# Reshaping a minibinder against an Fe-S metabolism associated protein

The target was an Fe-S metabolism associated domain-containing protein from the Bacteroidota/Chlorobiota group.

Target sequence: MTSPADTLDSRQRAIAEEFAFLTDWMLRYEHLIEHAKTMPPLAPEARTDDRLVRGCQSKVWLHTWQEDASGETRFRVEADSEAQIVRGLASLLVRALDGLPPDVVSDADLWFLKETGLAEHLSPNRANGLDAMVRQIREAAA

Starting binder, 65 residues: GAREREIARVELHLAQLKKAIANLAQYLRDFKGKYPEEWDEVAKLYRMHQAKYAELQVRLRELRA

Backbone model:
Amino acid sequence: MTSPADTLDSRQRAIAEEFAFLTDWMLRYEHLIEHAKTMPPLAPEARTDDRLVRGCQSKVWLHTWQEDASGETRFRVEADSEAQIVRGLASLLVRALDGLPPDVVSDADLWFLKETGLAEHLSPNRANGLDAMVRQIREAAA
Amino acid sequence: GAREREIARVELHLAQLKKAIANLAQYLRDFKGKYPEEWDEVAKLYRMHQAKYAELQVRLRELRA
């Protein structure tokens, strides 16, 4: 049985390897925009003000909840945004974190963000939005 | 050899750039007039990819000469 911490690490490694195949940060940034397309949109009725990420200049909705199945609590996250770059960032966070136990999510070391170069190459507005999304996800999982 | 490996690396990079350029062009068409700051950022990225593509085409011709 793979532990939830091992699962988080494996997901982050897969993301990092996907980006490592792309030889420069321009290609990686474009790939982020393309990755946004893998995340289904939220229905309009689910895009409520209380789900908006606080402190993010672009509108980003995070829909989070916790569910119990067979004695295990799982953190669930869905996201959407009209801005495709931040939508791409959200899609990577969803890919890394959805379905893991809340304590694993709240304590997560999201090392893939540095490994992919995204943390270093984002504009200040994009970096602030990413930080706001991570903070809100951790709060929801706590 | 080393020259052949470099040619292959440049060819891969050109293929990656060509795909990215097409995707960015589609974004610019689809989102024109929406999210101006992001649109401008993507437009800059598109031009950077085009410039890099042209640079690598020259490099590839030099390697094959």

The binder laid two helices across the site. The first followed the target from Phe21 to the acidic Glu30 and Glu34, then reached Gln84. The second covered target Met26, Tyr29, Ala83 to Ile85, and Arg126.

Every structure and outcome here was computed, so each verdict reflects a modelled interface and not a laboratory measurement. Each mutant was made from, and compared with, the best design so far, called the working design.

## Mutant 1

The binder received tryptophan in place of Leu17 and phenylalanine in place of Lys52, which had touched target Leu27 and Met26, respectively. Computed binding went down. No reliable complex emerged, perhaps because one or both rings were too bulky.

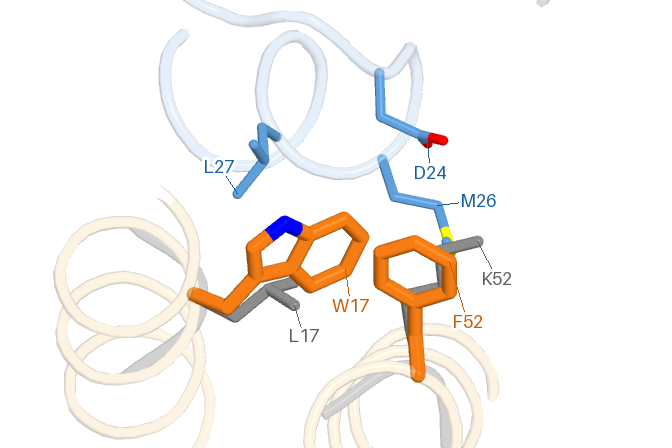
Tryptophan in place of Leu17 and phenylalanine in place of Lys52, with old side chains gray, new ones orange, and target Asp24, Met26 and Leu27 blue. Here and below, any dashes link polar atoms that lie close in one sampled model; the discussion ignores those that don't recur across predictions.

## Mutant 2

Asparagine went in place of Tyr35, a loop residue against target Glu82, and glutamine in place of Met48, against target Met26. The predicted effect was positive, and both were kept. Asn35 only grazed target Ala83, while Gln48 still met Met26, leaving the gain unexplained by these contacts.

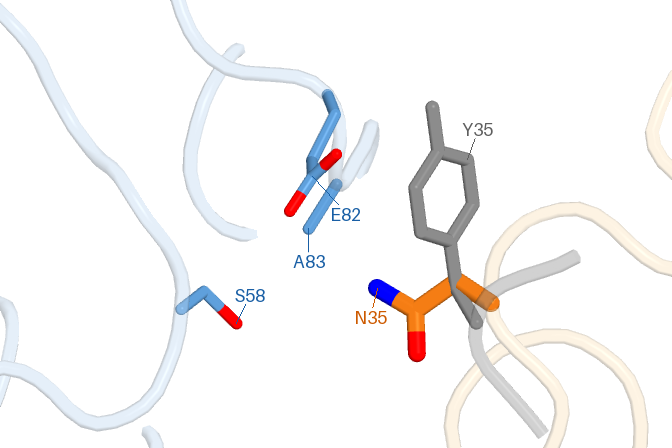
Asparagine in place of Tyr35, near target Ser58, Glu82 and Ala83.

## Mutant 3

Tyrosine in place of His13 accompanied isoleucine in place of Val42. The histidine had hydrogen-bonded to target Thr23 and Asp24; the valine had hardly reached target Ile33. Expected to be a stronger binder, this became the working design. Tyr13 kept the Asp24 bond and lay against Thr23, Asp24 and Leu27, while Ile42 settled against Ile33 and Ile85. Fuller packing at either position may have helped.

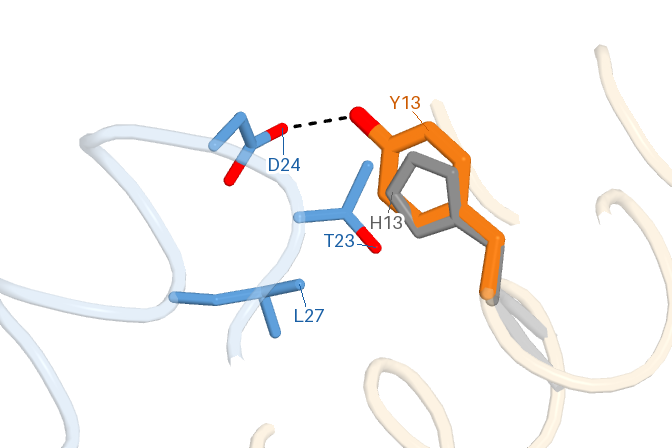
Tyrosine in place of His13, near target Thr23, Asp24 and Leu27.

## Mutant 4

Tyrosine was tried in place of Phe31, which rested on target Gln84. The change was predicted to be harmless, but offered no gain and was dropped. The ring still met Gln84, suggesting that the hydroxyl added little.

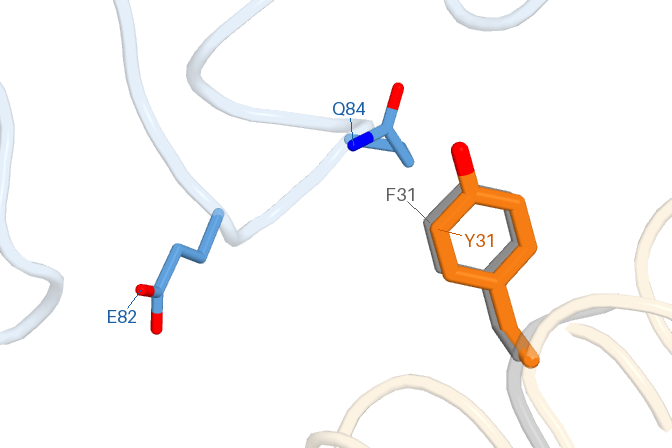
Tyrosine in place of Phe31, near target Glu82 and Gln84.

## Mutant 5

This mutant had tyrosine in place of Gln16, which hydrogen-bonded to target Phe21 and Thr23, and phenylalanine in place of Ile42, which contacted target Ile33 and Ile85. Computed binding fell sharply. The binder could not be placed reliably, possibly through lost hydrogen bonds or crowding.

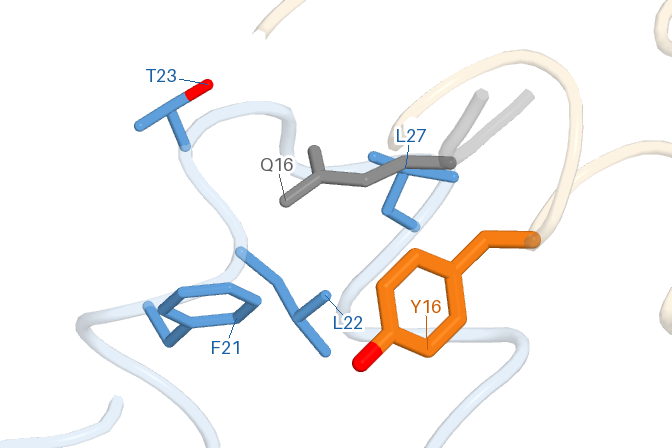
Tyrosine in place of Gln16, near target Phe21, Leu22, Thr23 and Leu27.

## Mutant 6

Serine went in place of Gln26, which had no lasting target contact, and aspartate in place of Glu41, which bonded to target Tyr29 and Arg126. The predicted effect was negative. Asp41 kept the Arg126 salt bridge but lost Tyr29, and binder Asn35 lost a hydrogen bond to the target's Glu82 backbone. Aspartate, one carbon shorter, probably could not reach both partners.

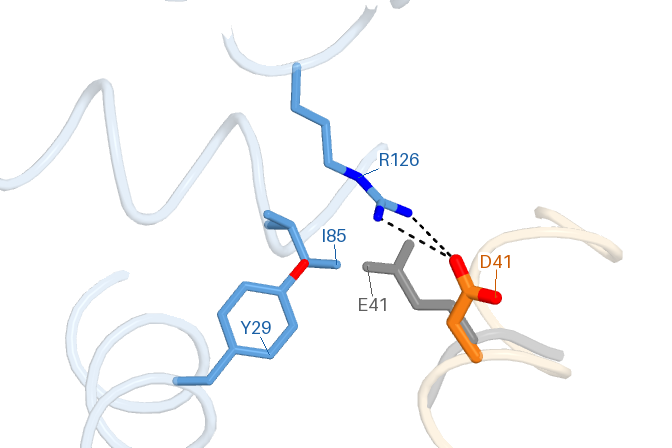
Aspartate in place of Glu41, near target Tyr29, Ile85 and Arg126.

## Mutant 7

Phenylalanine in place of Glu38 came with asparagine in place of His49. The glutamate had hydrogen-bonded to the target backbone at Gln84 and Ile85; the histidine had touched target Met26. The pair was predicted to be very harmful. No dependable arrangement appeared, plausibly because a phenyl ring cannot replace those bonds.

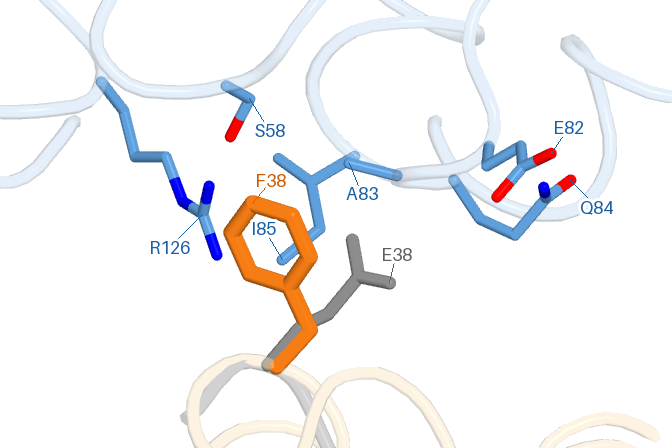
Phenylalanine in place of Glu38, overlaid on the earlier pose near target Ala83, Gln84 and Ile85.

## Mutant 8

The changes were alanine in place of Ile42, beside target Ile33 and Ile85, and lysine in place of Leu45, against target Met26, Tyr29 and Glu30. A much weaker binder was expected. Its placement was uncertain; shrinking one hydrophobic side chain and charging another likely undermined the packing.

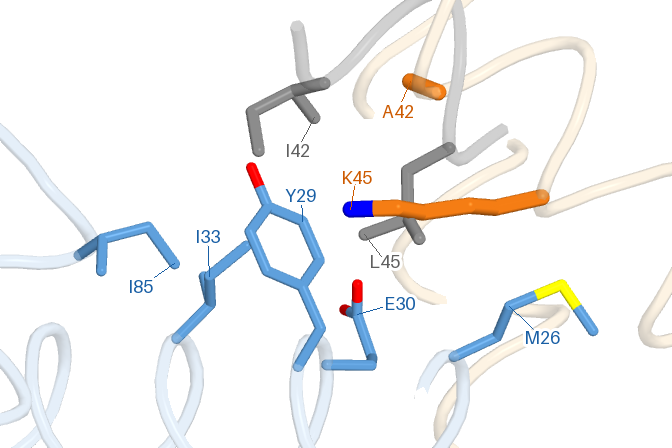
Alanine in place of Ile42 and lysine in place of Leu45, near target Met26, Tyr29, Ile33 and Ile85.

## Mutant 9

Leucine stood in place of Ala20 and histidine in place of Asn23. Both originals had met target Glu30, the asparagine through a hydrogen bond. Computed binding dropped steeply. No convincing complex formed in the model, perhaps because position 20 had little spare room.

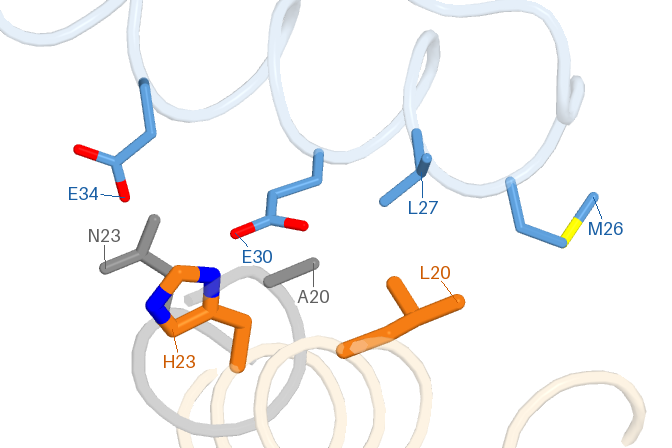
Leucine in place of Ala20 and histidine in place of Asn23, near target Glu30 and Glu34.

## Mutant 10

Tryptophan went in place of Glu38, the partner of the target's Gln84 and Ile85 backbone, and valine in place of His49, beside target Met26. The predicted effect was strongly negative. Val49 retained Met26, while Trp38 bonded to the target's Glu82 backbone instead, and binder Gln16 and Phe31 lost contacts. The large ring may have shifted the binder.

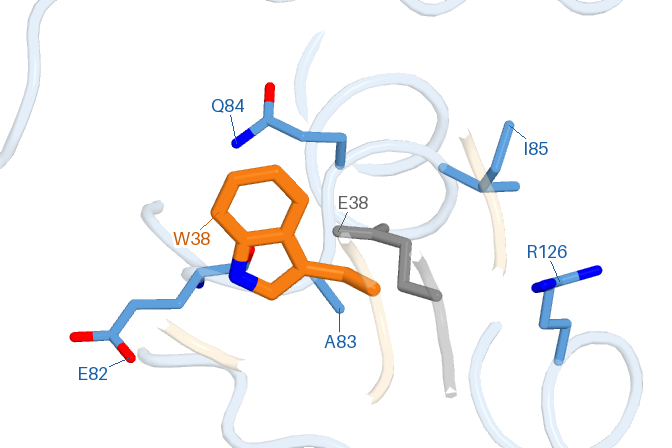
Tryptophan in place of Glu38, near target Glu82, Ala83, Gln84 and Ile85.

## Mutant 11

Lysine in place of Ala20 and histidine in place of Asn23 altered two contacts with target Glu30. This was expected to be a far weaker binder. Despite lysine's complementary charge, no trustworthy complex resulted, suggesting crowding or a need for the asparagine's hydrogen bond.

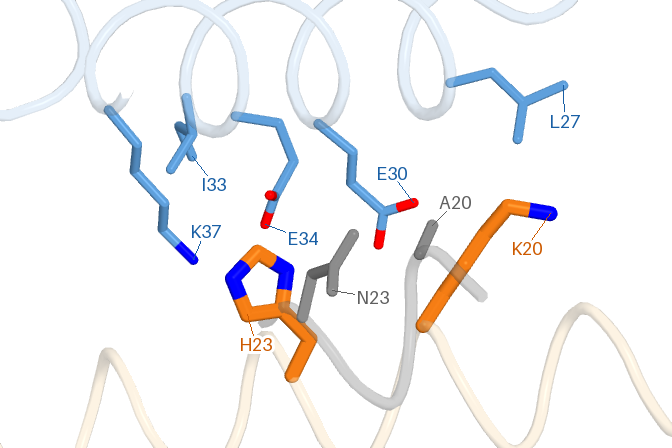
Lysine in place of Ala20 and histidine in place of Asn23, near target Glu30 and Glu34.

## Mutant 12

The sole change was tyrosine in place of Leu24, which leaned on target Glu30. Computed binding went down markedly. Tyr24 hydrogen-bonded to the target backbone at Met26 and Glu30, but binder Asn35, Ile42 and Leu45 lost contacts. Accommodating the ring apparently cost more than the new bonds returned.

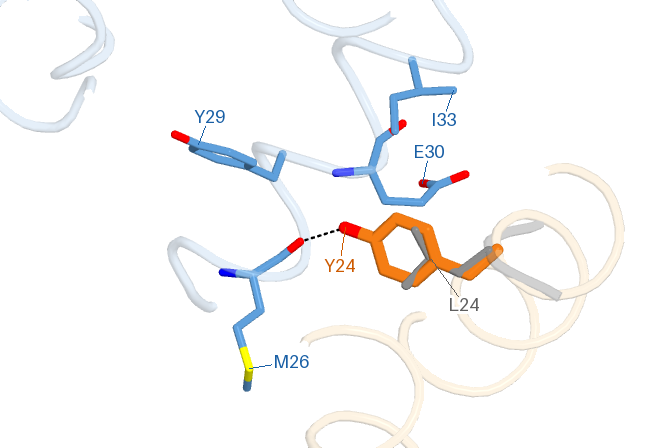
Tyrosine in place of Leu24, near target Met26, Tyr29, Glu30 and Ile33.

## Mutant 13

Phenylalanine in place of Gln16 joined histidine in place of Asn23. The glutamine had bonded to target Phe21 and Thr23, the asparagine to target Glu30. The combination was predicted to be severely harmful. The model found no settled fit, possibly for want of those polar anchors.

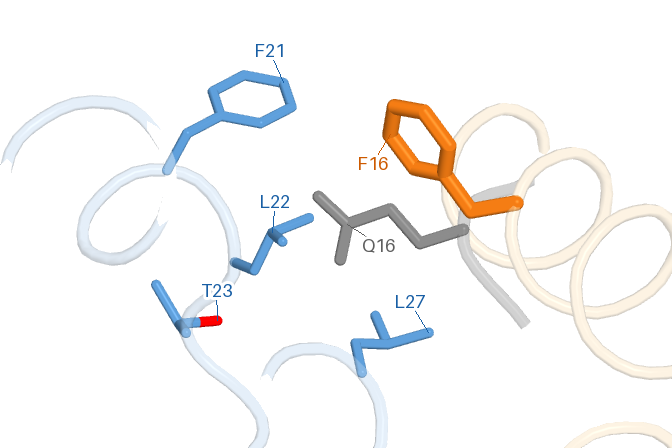
Phenylalanine in place of Gln16, near target Phe21, Leu22, Thr23 and Leu27.

## Mutant 14

Methionine went in place of Gln16, which engaged target Phe21 to Thr23 and Leu27, and histidine in place of Lys52, against target Met26. A large negative effect was predicted. Met16 retained only Leu27, and His52 merely brushed target Asp24 and Met26. Methionine resembles glutamine in size, so the missing amide may have mattered.

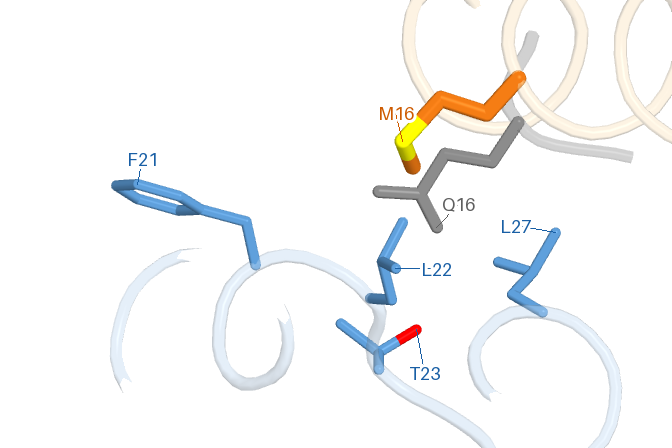
Methionine in place of Gln16, near target Phe21, Leu22, Thr23 and Leu27.

## Mutant 15

Methionine was tried in place of His49, which touched target Met26. Computed binding went up, and the change entered the working design. Met49 spanned target Met26, Leu27 and Glu30; binder Asn23 gained packing against Glu30 as Leu45 lost it. A flexible, nonpolar chain probably followed this surface better than the ring had.

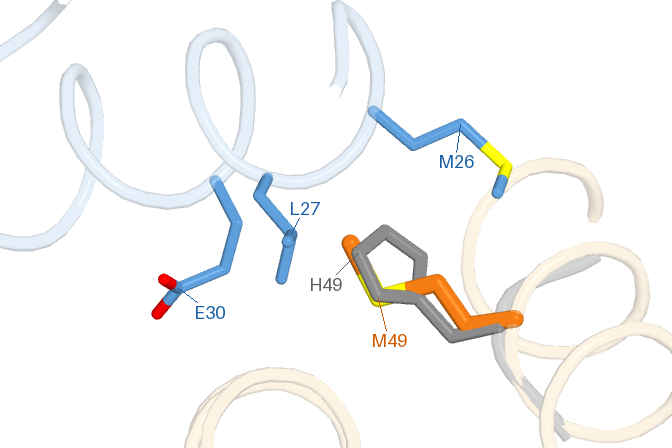
Methionine in place of His49, near target Met26, Leu27 and Glu30.

## Mutant 16

The binder took tyrosine in place of Leu12, which skimmed target Phe21, and histidine in place of Phe31, against target Gln84. Computed binding held about level, and neither was kept. Tyr12 gained a hydrogen bond to the Phe21 backbone as binder Gln16 lost its own, and His31 scarcely reached Gln84. Gains and losses may have cancelled.

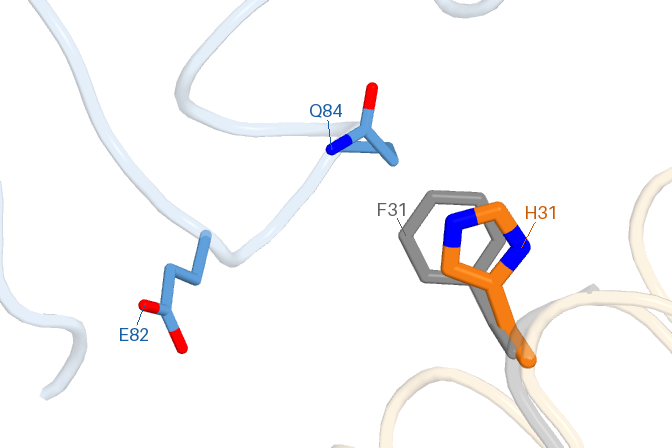
Histidine in place of Phe31, near target Glu82 and Gln84.

## Mutant 17

Alanine stood in place of Gln16, the partner of target Phe21 and Thr23, and glutamate in place of Asn23, the partner of target Glu30. The mutant was expected to bind far more weakly. Ala16 touched only target Leu27, and Glu23 sat close to target Glu30 and Glu34. Lost hydrogen bonds and charge repulsion could both have contributed.

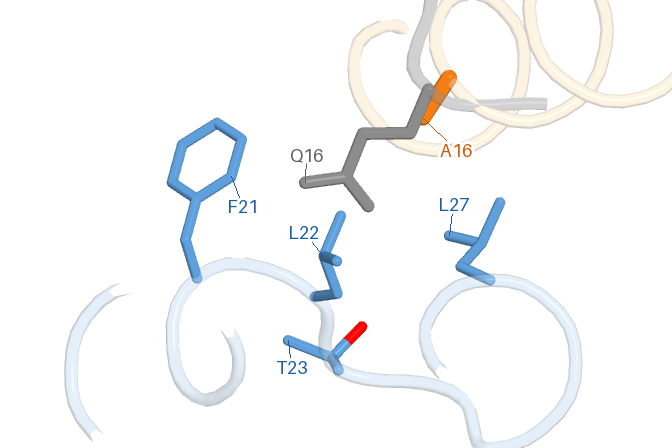
Alanine in place of Gln16, near target Phe21, Leu22, Thr23 and Leu27.

## Mutant 18

Arginine in place of Glu38 was paired with leucine in place of Lys52, at contacts with target Ala83 to Ile85 and Met26, respectively. The predicted effect was heavily negative. No clear binding mode emerged; arginine, a hydrogen-bond donor, presumably could not stand in for an acceptor.

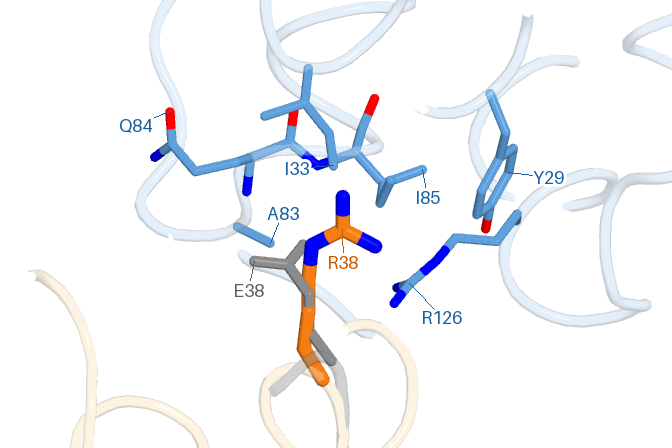
Arginine in place of Glu38, overlaid on the earlier pose near target Gln84, Ile85 and Arg126.

## Mutant 19

Leucine went in place of both Glu38, bonded to target Gln84 and Ile85, and Ile42, against target Ile33 and Ile85. The changes were predicted to be highly harmful. The complex was left uncertain, again consistent with losing glutamate's backbone bonds, though the altered branching at position 42 could also have mattered.

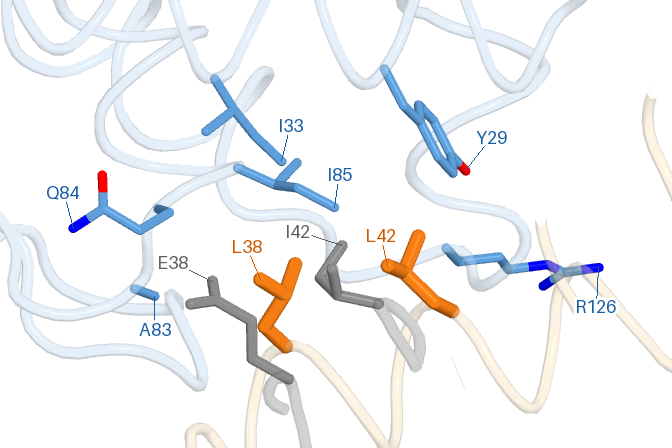
Leucine in place of Glu38 and Ile42, near target Ile33, Gln84 and Ile85.

## What the predictions favored

Mutant 15 was the best design, expected to be a far stronger binder than the start. It carried Tyr13, Asn35, Ile42, Gln48 and Met49.

Final sequence: GAREREIARVELYLAQLKKAIANLAQYLRDFKGKNPEEWDEIAKLYRQMQAKYAELQVRLRELRA

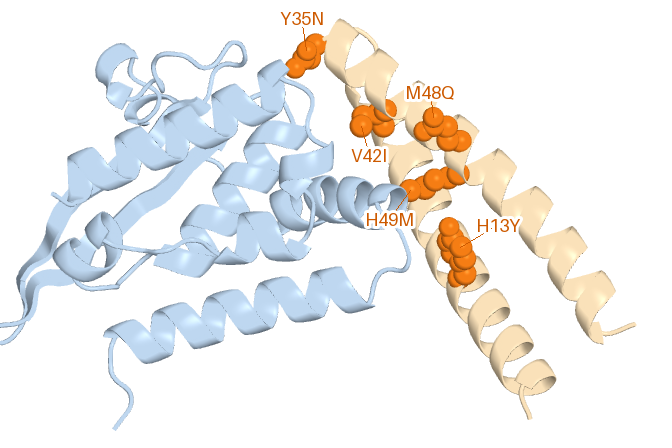
The final complex, with target pale blue, binder pale orange and changed side chains as orange spheres.

The predictions favored polar anchors on the binder: Gln16 for target Phe21 and Thr23, neutral Asn23 for target Glu30, Glu38 for the target's Gln84 and Ile85 backbone, and Glu41, long enough for both target Tyr29 and Arg126. These positions were only changed alongside others, so their individual importance remained an inference.

Around those anchors, the models preferred close packing: binder Tyr13 over target Thr23, Asp24 and Leu27, Ile42 against target Ile33 and Ile85, and nonpolar Leu45 and Met49 over target Met26. Only Met49 was shown to help by itself. Binder position 31 tolerated other rings.

The predictions argued against bulkier residues at binder positions 20 and 24, an acid or histidine at 23, a charge at 45, and giving up the hydrogen bonds at 16 or 38 for hydrophobic bulk.